The target was bacterial holo-[acyl-carrier-protein] synthase, the enzyme that attaches a phosphopantetheine arm to acyl carrier protein. The site was a largely helical patch with adjoining loops, and the binder was a 120-residue nanobody. The binding effects described here, like the structures behind them, were computed rather than measured.

Target sequence: MLDIEIKGTGIDIIEVSRVNRLIDKYGDDFISKVFTENEWRYCSSKSNPSIHLSLRIAAKEAVAKALGWQKHSIPWKDIEYNVDDEVPKVILNGRLKALAVERGIHKIIVSGTHSKEYAVCNAIAVSK

Starting nanobody: QVKLQQSGGGLVQPGGSLRLSCAASESFENVKLLGWYRQAPGNQRELVATISKDNIKLYADSVKGRFTISRDNAKNTVYLQMNNLEPGDTAVYYCNLFKSVRGDSTVDYWGQGTQVTVSS

Predicted starting complex, target first:
């Protein structure tokens, strides 16, 4: 029998049109600052990349909240939302990985969805 | 099936420059991403640079500021300008054409590979 402790939760919703405006205004600078190479390749394969990019932002926000990140800026590329199979998975690096280790967090469970206008993701940080 | 023909590799000293070219047998009109990848012996193939249909470019951190991806749609050709080359850039470089097919499914086409060697 496993002892499982929820260490934090987070949820975030992102308006797709705001992401479109960021892409229109900042282009390469926005994409390279926020998304990993794997995220960009996956999202750009979709008929409406902005929806899927918005989902990644929602996921990064939700994960940061679940980890208890208190600073103004999220190290965006420290969080990678991956959908290589039917279950989305989060990969942590850098400062967000260090925070997870410090707080005894060994797994982050995420679930995300979207419409034409919004992307939403929740995150649950667990001890094991 | 799309054919990709690469050219422009070779041997260069540290600090030197090379330009890689990749010509496609079909139009870039429906291509989602064009890209350059590289693989050193014993390593996984890694992304170097991509350019989207809307000219949004993304570079690996290791090459940012030194490499520039570009394309010429009239010639169906994608380029990689590599400046200030380092021994760590030694690899086989592959161009990649990533296009959508029916139902948001995608397919990758790969060039034959071009060796780039930076002598240490």
């Amino acid at each position: 029998m496993l002892d499982i402790e929820i260490k934090g939760t987070g949820i975030d919703i992102i308006e797709v049109s705001r992401v479109n405006r960021l892409i229109d205004k900042y282009g390469d600078d926005f994409i390279s600052k926020v998304f990993t190479e794997n995220e960009w390749r996956y999202c750009s394969s979709k008929s409406n990349p902005s929806i899927h990019l918005s989902l990644r932002i929602a996921a990064k926000e939700a994960v940061a909240k679940a980890l208890g990140w208190q600073k103004h800026s999220i190290p965006w590329k420290d969080i990678e939302y991956n959908v290589d199979d039917e279950v989305p998975k989060v990969i942590l690096n850098g400062r967000l990985k260090a925070l997870a280790v410090e707080r005894g967090i060994h797994k982050i469970i995420v679930s995300g969805t979207h419409s034409k206008e919004y992307a939403v993701c929740n995150a649950i940080a667990v001890s094991k | 099936q799309v054919k990709l023909q690469q050219s422009g590799g070779g041997l260069v000293q540290p600090g030197g420059s090379l330009r890689l070219s990749c010509a496609a047998s079909e139009s870039f009109e429906n291509v989602k991403l064009l890209g350059w990848y590289r693989q050193a012996p014993g390593n996984q193939r890694e992304l170097v640079a991509t350019i989207s249909k809307d000219n949004i470019k993304l570079y690996a951190d290791s090459v940012k500021g030194r490499f520039t991806i570009s394309r010429d749609n009239a010639k169906n050709t994608v380029y990689l300008q590599m400046n200030n080359l380092e021994p760590g850039d030694t690899a086989v470089y592959y161009c990649n054409l990533f296009k959508s097919v029916r139902g948001d499914s995608t397919v990758d086409y790969w060039g034959q590979g071009t060796q780039v060697t930076v002598s240490s």

Residues are numbered sequentially along each chain, not by an antibody convention, and every change was made in the binder. At the start, the binder's CDR2 loop gathered around target Trp40, while its Tyr37, Asn96, Phe98 and Asp108 met target Arg41.

The first mutant combined Asn55 to Asp, Phe98 to Glu and Asp104 to Asn. Phe98 had rested against target Arg41 and Ser45, while Asn55 and Asp104 only grazed target Asp28 and Lys46, respectively. Predicted binding fell sharply, and no reliable complex emerged. Adding acid near Asp28 or losing nonpolar surface at 98 could each have been responsible.

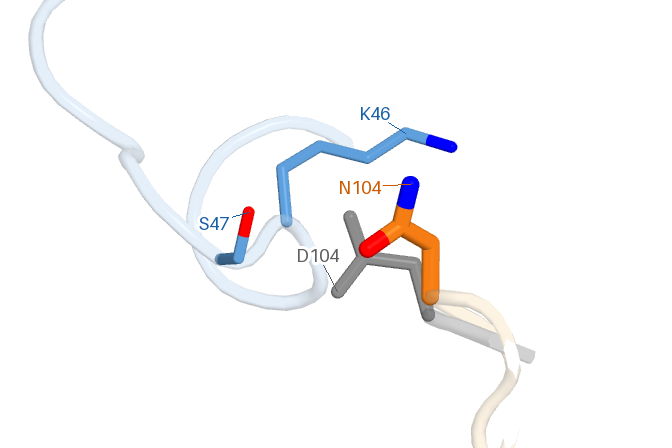
Asp104 to Asn, overlaid on the earlier pose near target Lys46 and Ser47, with the old side chain gray, the new one orange and target residues blue. In every panel, a dashed line is a polar contact in that particular model; some don't hold up in repeat predictions, and the text doesn't count them.

Asn96 to Phe replaced a CDR3 residue that hydrogen-bonded to target Arg41. This variant's modelled binding greatly underperformed the starting design, with no dependable pose. A phenyl ring cannot accept that bond and may also have crowded the arginine.

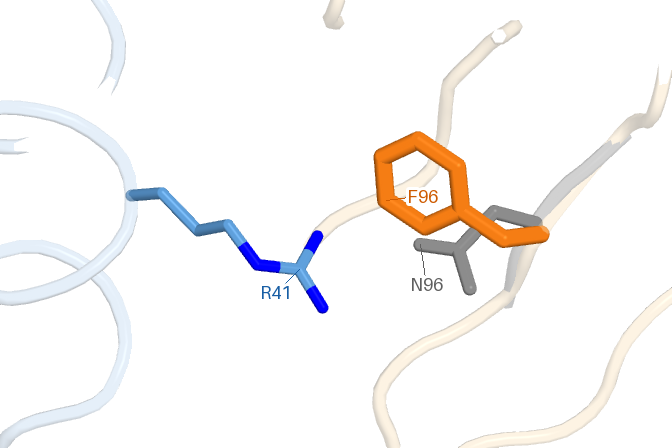
Asn96 to Phe, overlaid on the earlier pose beside target Arg41.

Phe98 to Met then altered, on its own, the side chain lying against target Arg41 and Ser45. Predicted affinity rose far above the starting design's, making this the best design so far. Methionine kept both partners, so its slim, flexible chain probably fitted between them better than a rigid ring.

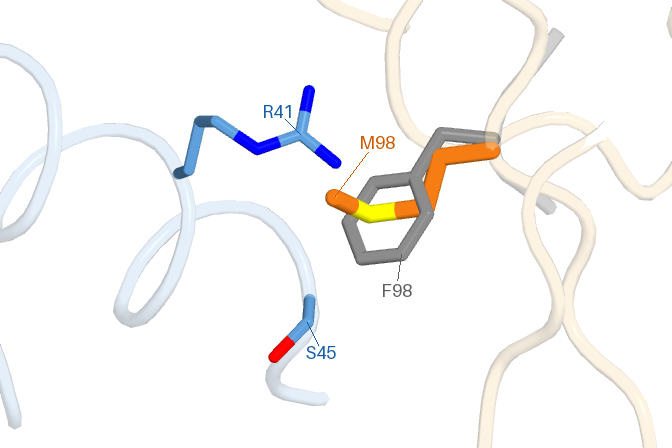
Phe98 to Met, with target Arg41 and Ser45.

Leu33 to Trp and Leu58 to Phe enlarged two residues, one in CDR1 touching target Arg41 and Ser44, the other in CDR2 touching target Trp40. With both introduced, binding was expected to stay about the same, and neither was kept. Trp33 added contact with Trp40, and Phe58 spread onto target Ile31, Ser32, Thr36 and Glu37. Losses elsewhere, including binder Thr50's hydrogen bond to Trp40 and Met98's contact with Arg41, may have cancelled those gains.

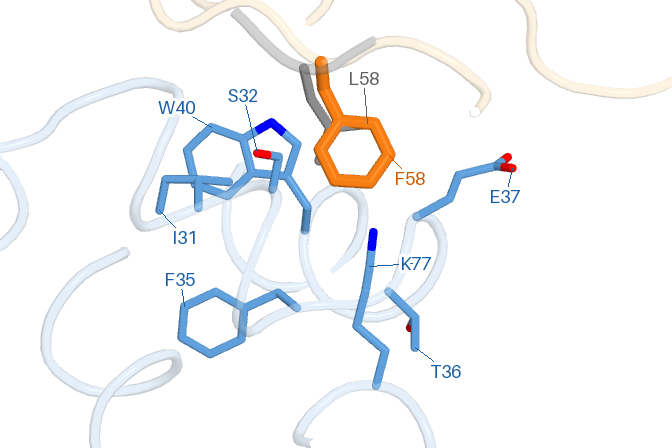
Leu58 to Phe, with target Ile31, Ser32, Thr36, Glu37 and Trp40.

Leu33 to Gly removed that same side chain beside target Arg41 and Ser44. Modelled binding worsened greatly, and the binder could not be placed with confidence. Glycine probably left a gap and may have loosened the backbone.

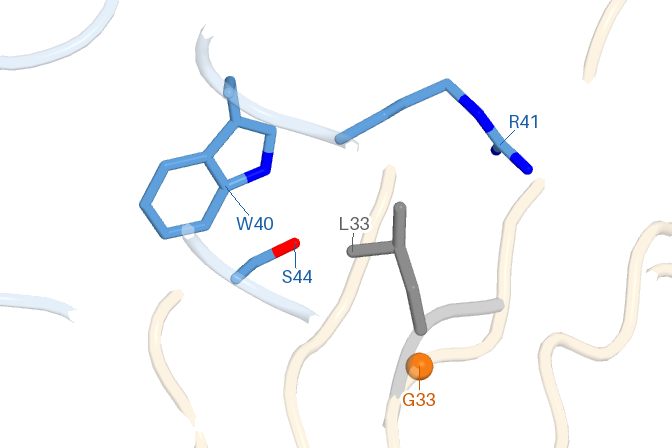
Leu33 to Gly, with target Trp40, Arg41 and Ser44.

Met98 to Leu revisited the contact with target Arg41 and Ser45. In the predictions, this mutant underperformed the best design so far. Leucine hardly reached either partner, and binder Asp104 lost a hydrogen bond to target Ser47. Hydrophobicity alone was evidently insufficient, and methionine's unbranched reach seemed to matter.

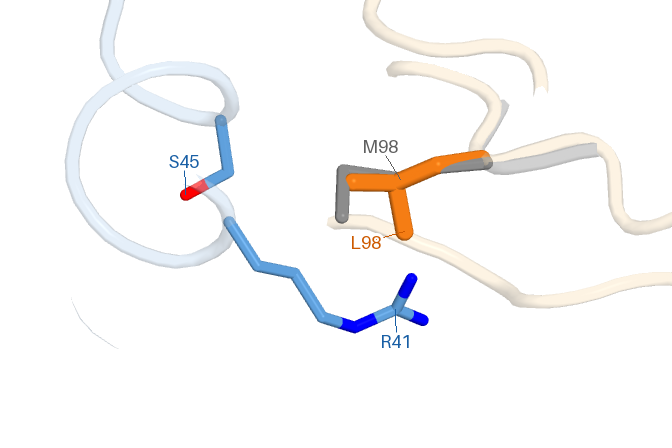
Met98 to Leu, with target Arg41 and Ser45.

Another mutant joined Ser52 to Ala, Leu58 to Ser and Asp104 to Gly. Ser52 and Leu58 had both leaned on target Trp40, while Asp104 touched target Lys46 and hydrogen-bonded to Ser47. Computed affinity sank far below the best design so far, with no trustworthy pose. All three side chains shrank, plausibly thinning the interface in two regions at once.

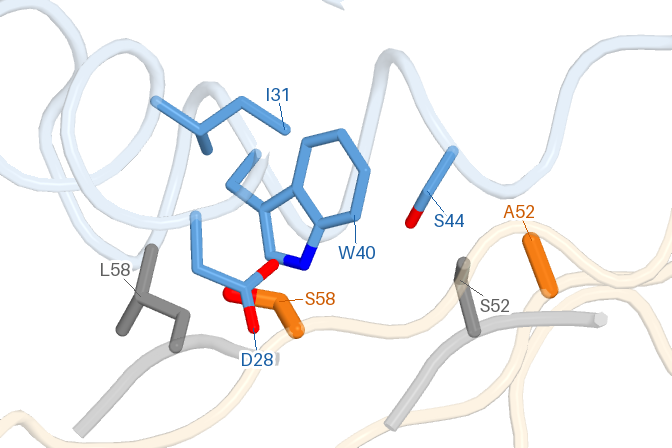
Leu58 to Ser and Ser52 to Ala, with target Asp28, Ile31, Trp40 and Ser44.

Ser52 to Glu changed just one of those neighbors of target Trp40. Binding was predicted to weaken severely, and the model found no convincing arrangement. A longer, charged side chain probably suited the space beside the indole ring poorly.

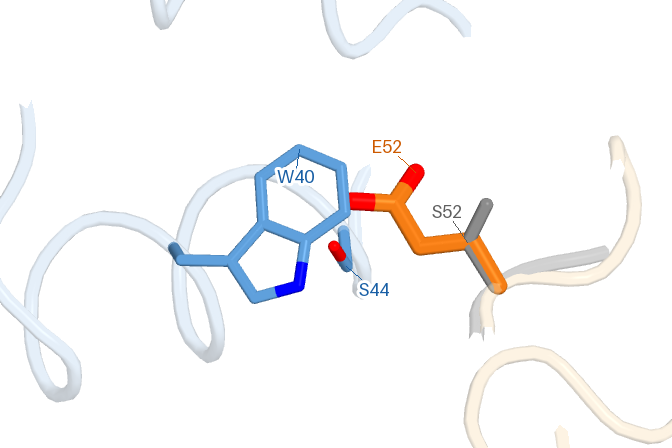
Ser52 to Glu, overlaid on the earlier pose near target Trp40 and Ser44.

Lys32 to Arg came paired with Leu58 to Arg. The lysine had hydrogen-bonded to the backbone of target Ser45, and the leucine had rested on target Trp40. Predicted binding improved, and both changes were carried forward. Arg32 kept the bond and settled against target Ser45 and Ser47. Arg58 retained Trp40, reached target Ile31 and Ser32, and hydrogen-bonded to the backbone of Phe35 and Thr36, despite the like charge of target Lys77 nearby. Binder Lys53 also gained a backbone bond to Ser47. Arginine's combination of a long stem and a hydrogen-bonding tip probably helped, though neither change was tested alone.

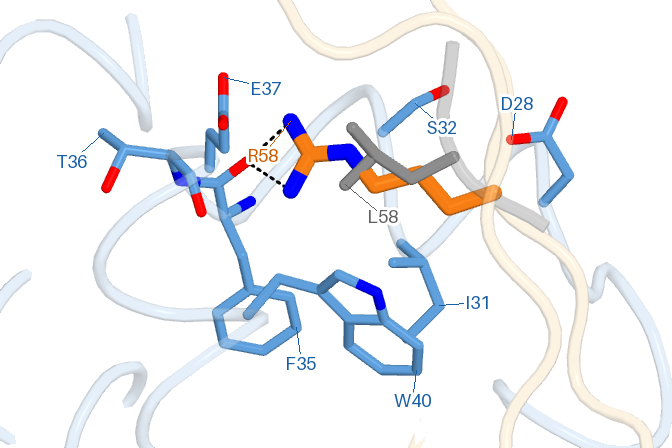
Leu58 to Arg, with target Ile31, Ser32, Phe35, Thr36 and Trp40.

Arg32 to Ser and Met98 to Tyr altered two residues bordering target Ser45, the first also touching target Ser47 and the second Arg41. Modelled binding fell far short of the best design so far, and the pose was unresolved. Serine likely lacked arginine's reach, while tyrosine restored a ring where methionine had outdone one.

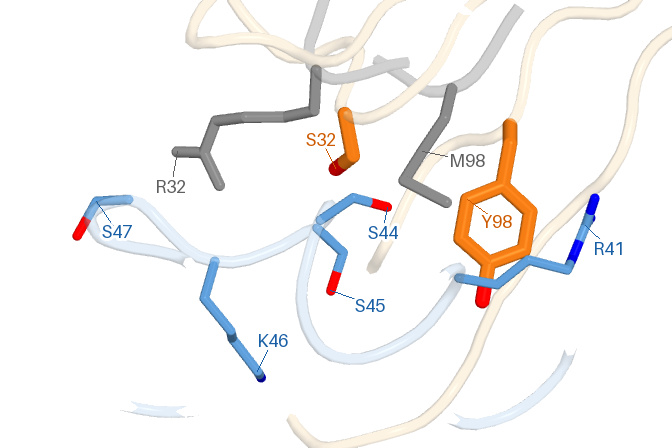
Arg32 to Ser and Met98 to Tyr, with target Arg41, Ser45 and Ser47.

Arg32 to Lys, Lys53 to His and Lys57 to Ser followed. Arg32 and Lys53 had bonded to the backbone of target Ser45 and Ser47, respectively, while Lys57 merely brushed target Asp28. Predicted affinity dropped below the best design so far. Lys32 touched Ser45 without the bond, His53 made no lasting contact, and Ser57 stayed peripheral. A looser hold on this target loop was a likely cause, along with lost packing on target Trp40 and Arg41.

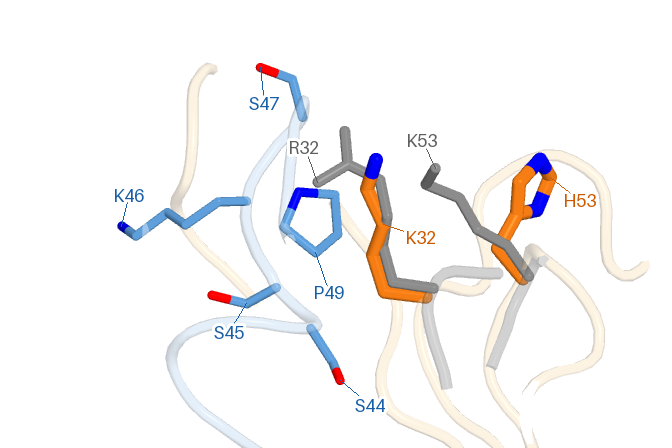
Arg32 to Lys and Lys53 to His, with target Ser45, Lys46, Ser47 and Pro49.

Asp54 to Phe, Asp104 to Tyr and Asp108 to Asn replaced three acids. Asp54 had skimmed target Pro49, Asp104 had met target Lys46 and the Ser47 backbone, and Asp108 had formed a salt bridge with target Arg41. Binding was expected to weaken greatly, and no credible complex formed. Losing the salt bridge was one plausible cause, though the two new rings could also have interfered.

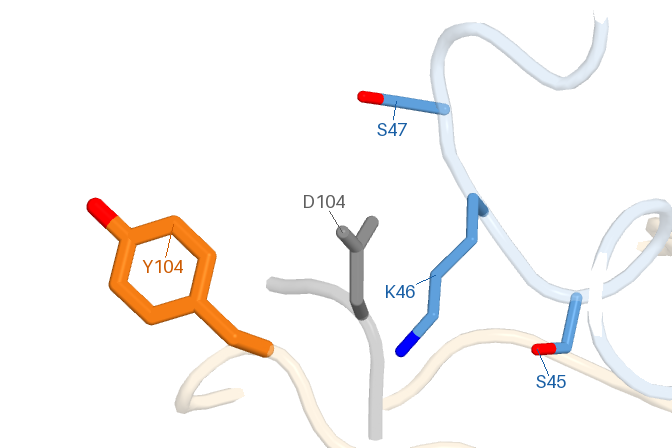
Asp104 to Tyr, overlaid on the earlier pose near target Ser45, Lys46 and Ser47.

Ser52 to Asn, Ile56 to Val and Lys57 to Tyr reworked CDR2. Ser52 had contacted target Trp40, Ile56 had contacted both Trp40 and target Ile23, and Lys57 lay at the margin near target Asp28. Computed binding improved, and all three changes entered the best design so far. Asn52 stayed on Trp40, Val56 added target Ile31 to its partners, and Tyr57 made only glancing contact. Elsewhere, binder Leu47 and Arg58 gained contacts with target Glu37, and Lys64 formed a salt bridge with target Asp29. The loop may have seated better as a whole, but no single change could be credited.

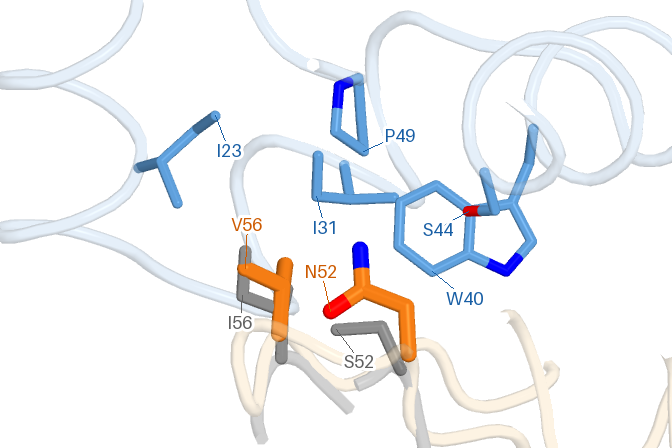
Ile56 to Val and Ser52 to Asn, with target Ile23, Ile31 and Trp40.

Tyr57 to Lys, Arg58 to Tyr and Thr106 to Val were combined next. Tyr57 had brushed target Asp28 and Ile31, Arg58 had spanned the surface from Ile31 to Trp40, and Thr106 had touched target Ser45. This mutant underperformed the best design so far in predicted binding. Tyr58 covered much the same surface, Val106 kept Ser45, and Lys57 remained marginal, so these contacts explained little. Binder Leu33 did lose target Trp40, and Leu47 its backbone bond to target Glu37.

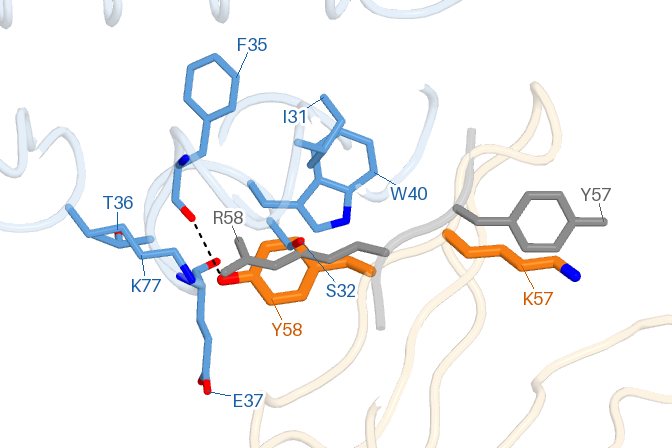
Arg58 to Tyr and Tyr57 to Lys, with target Ile31, Phe35, Glu37 and Trp40.

Lys53 to Val, Tyr59 to His and Asp108 to Glu changed residues bonded to target Ser47, Asp28 and Arg41, respectively. Modelled affinity slipped below the best design so far. His59 still bonded to Asp28 and Glu108 kept the salt bridge, but Val53 traded Ser47 for target Pro49, and binder Asn96 lost its bond to Arg41. Those missing hydrogen bonds may have outweighed a new one between binder Asn52 and target Ser44.

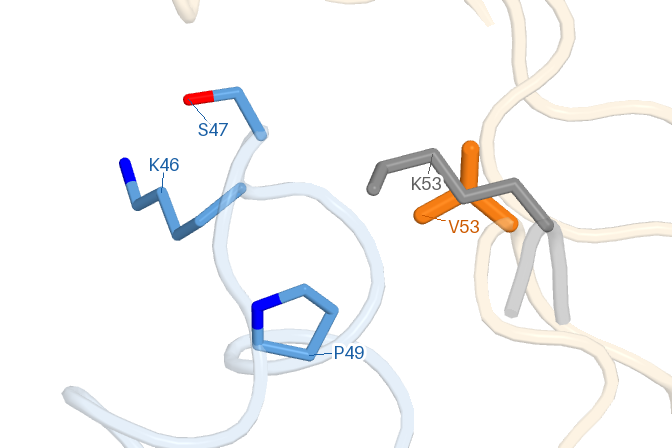
Lys53 to Val, with target Lys46, Ser47 and Pro49.

Arg32 to Gln and Tyr57 to Ile changed one residue bonded to the backbone of target Ser45 and another lightly touching target Asp28 and Ile31. Together they were predicted to weaken binding greatly. Gln32 only skimmed target Ser44 to Lys46, Ile57 stayed at the edge, and binder Asp104 lost its bond to the target's Ser47 backbone. The shorter, neutral glutamine probably held this loop less well, although its effect was not isolated.

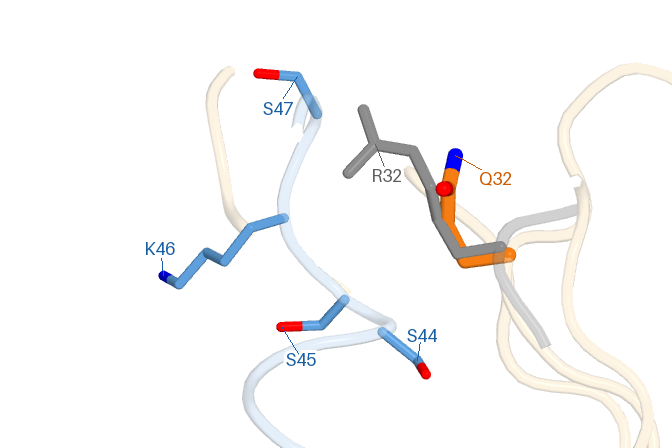
Arg32 to Gln, with target Ser44, Ser45, Lys46 and Ser47.

Asn52 to Gln lengthened a side chain resting on target Trp40 by one methylene group. Predicted binding worsened sharply, leaving no reliable pose. Since glutamate had fared similarly while serine and asparagine were accommodated, length probably mattered more here than charge.

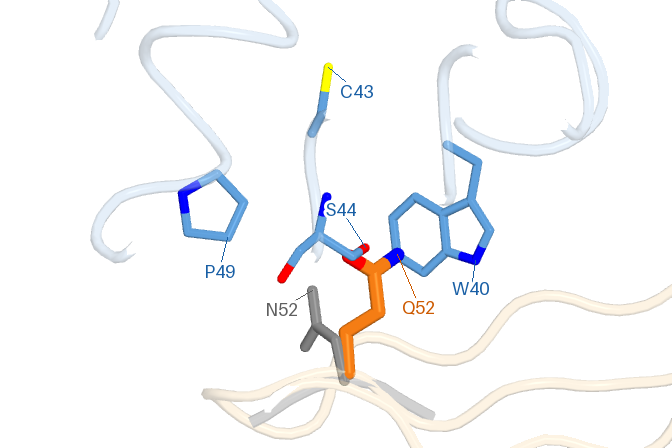
Asn52 to Gln, overlaid on the earlier pose near target Trp40, Cys43, Ser44 and Pro49.

The best design overall therefore carried Lys32 to Arg, Ser52 to Asn, Ile56 to Val, Lys57 to Tyr, Leu58 to Arg and Phe98 to Met. Its interface was modelled with confidence, and its predicted binding was far better than the starting nanobody's.

Final nanobody: QVKLQQSGGGLVQPGGSLRLSCAASESFENVRLLGWYRQAPGNQRELVATINKDNVYRYADSVKGRFTISRDNAKNTVYLQMNNLEPGDTAVYYCNLMKSVRGDSTVDYWGQGTQVTVSS

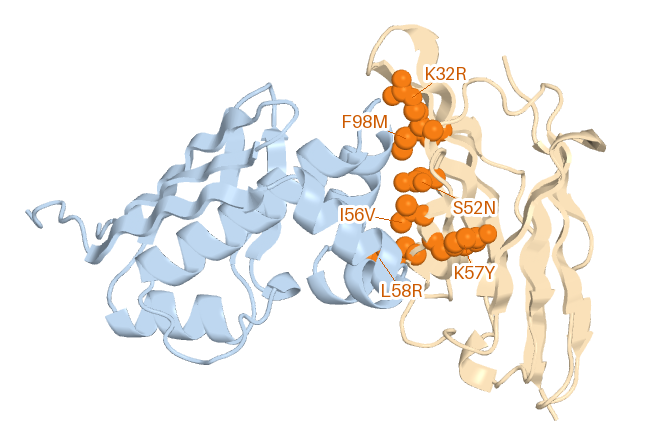
The final complex, with the target pale blue, the binder pale orange and side chains differing from the start shown as orange spheres.

The predictions favored a binder that closely surrounded target Trp40 and Arg41. Around Trp40, that meant a substantial hydrophobic side chain at binder position 33, a hydrogen-bonding Thr50, a short polar residue at 52 and an aliphatic one at 56. Around Arg41, it meant hydrogen bonds from Tyr37 and Asn96, an acid at 108 and flexible methionine at 98, the clearest single gain.

At the flanks, the favored designs used long basic side chains to reach target backbone: Arg32 and Lys53 at the Ser45 to Ser47 loop, supported by Asp104, and Arg58 at Phe35 and Thr36. That evidence came from combined changes and was less certain. The changes most clearly to avoid, according to the predictions, were glycine at 33, glutamate or glutamine at 52, phenylalanine at 96, and leucine or phenylalanine in place of methionine at 98.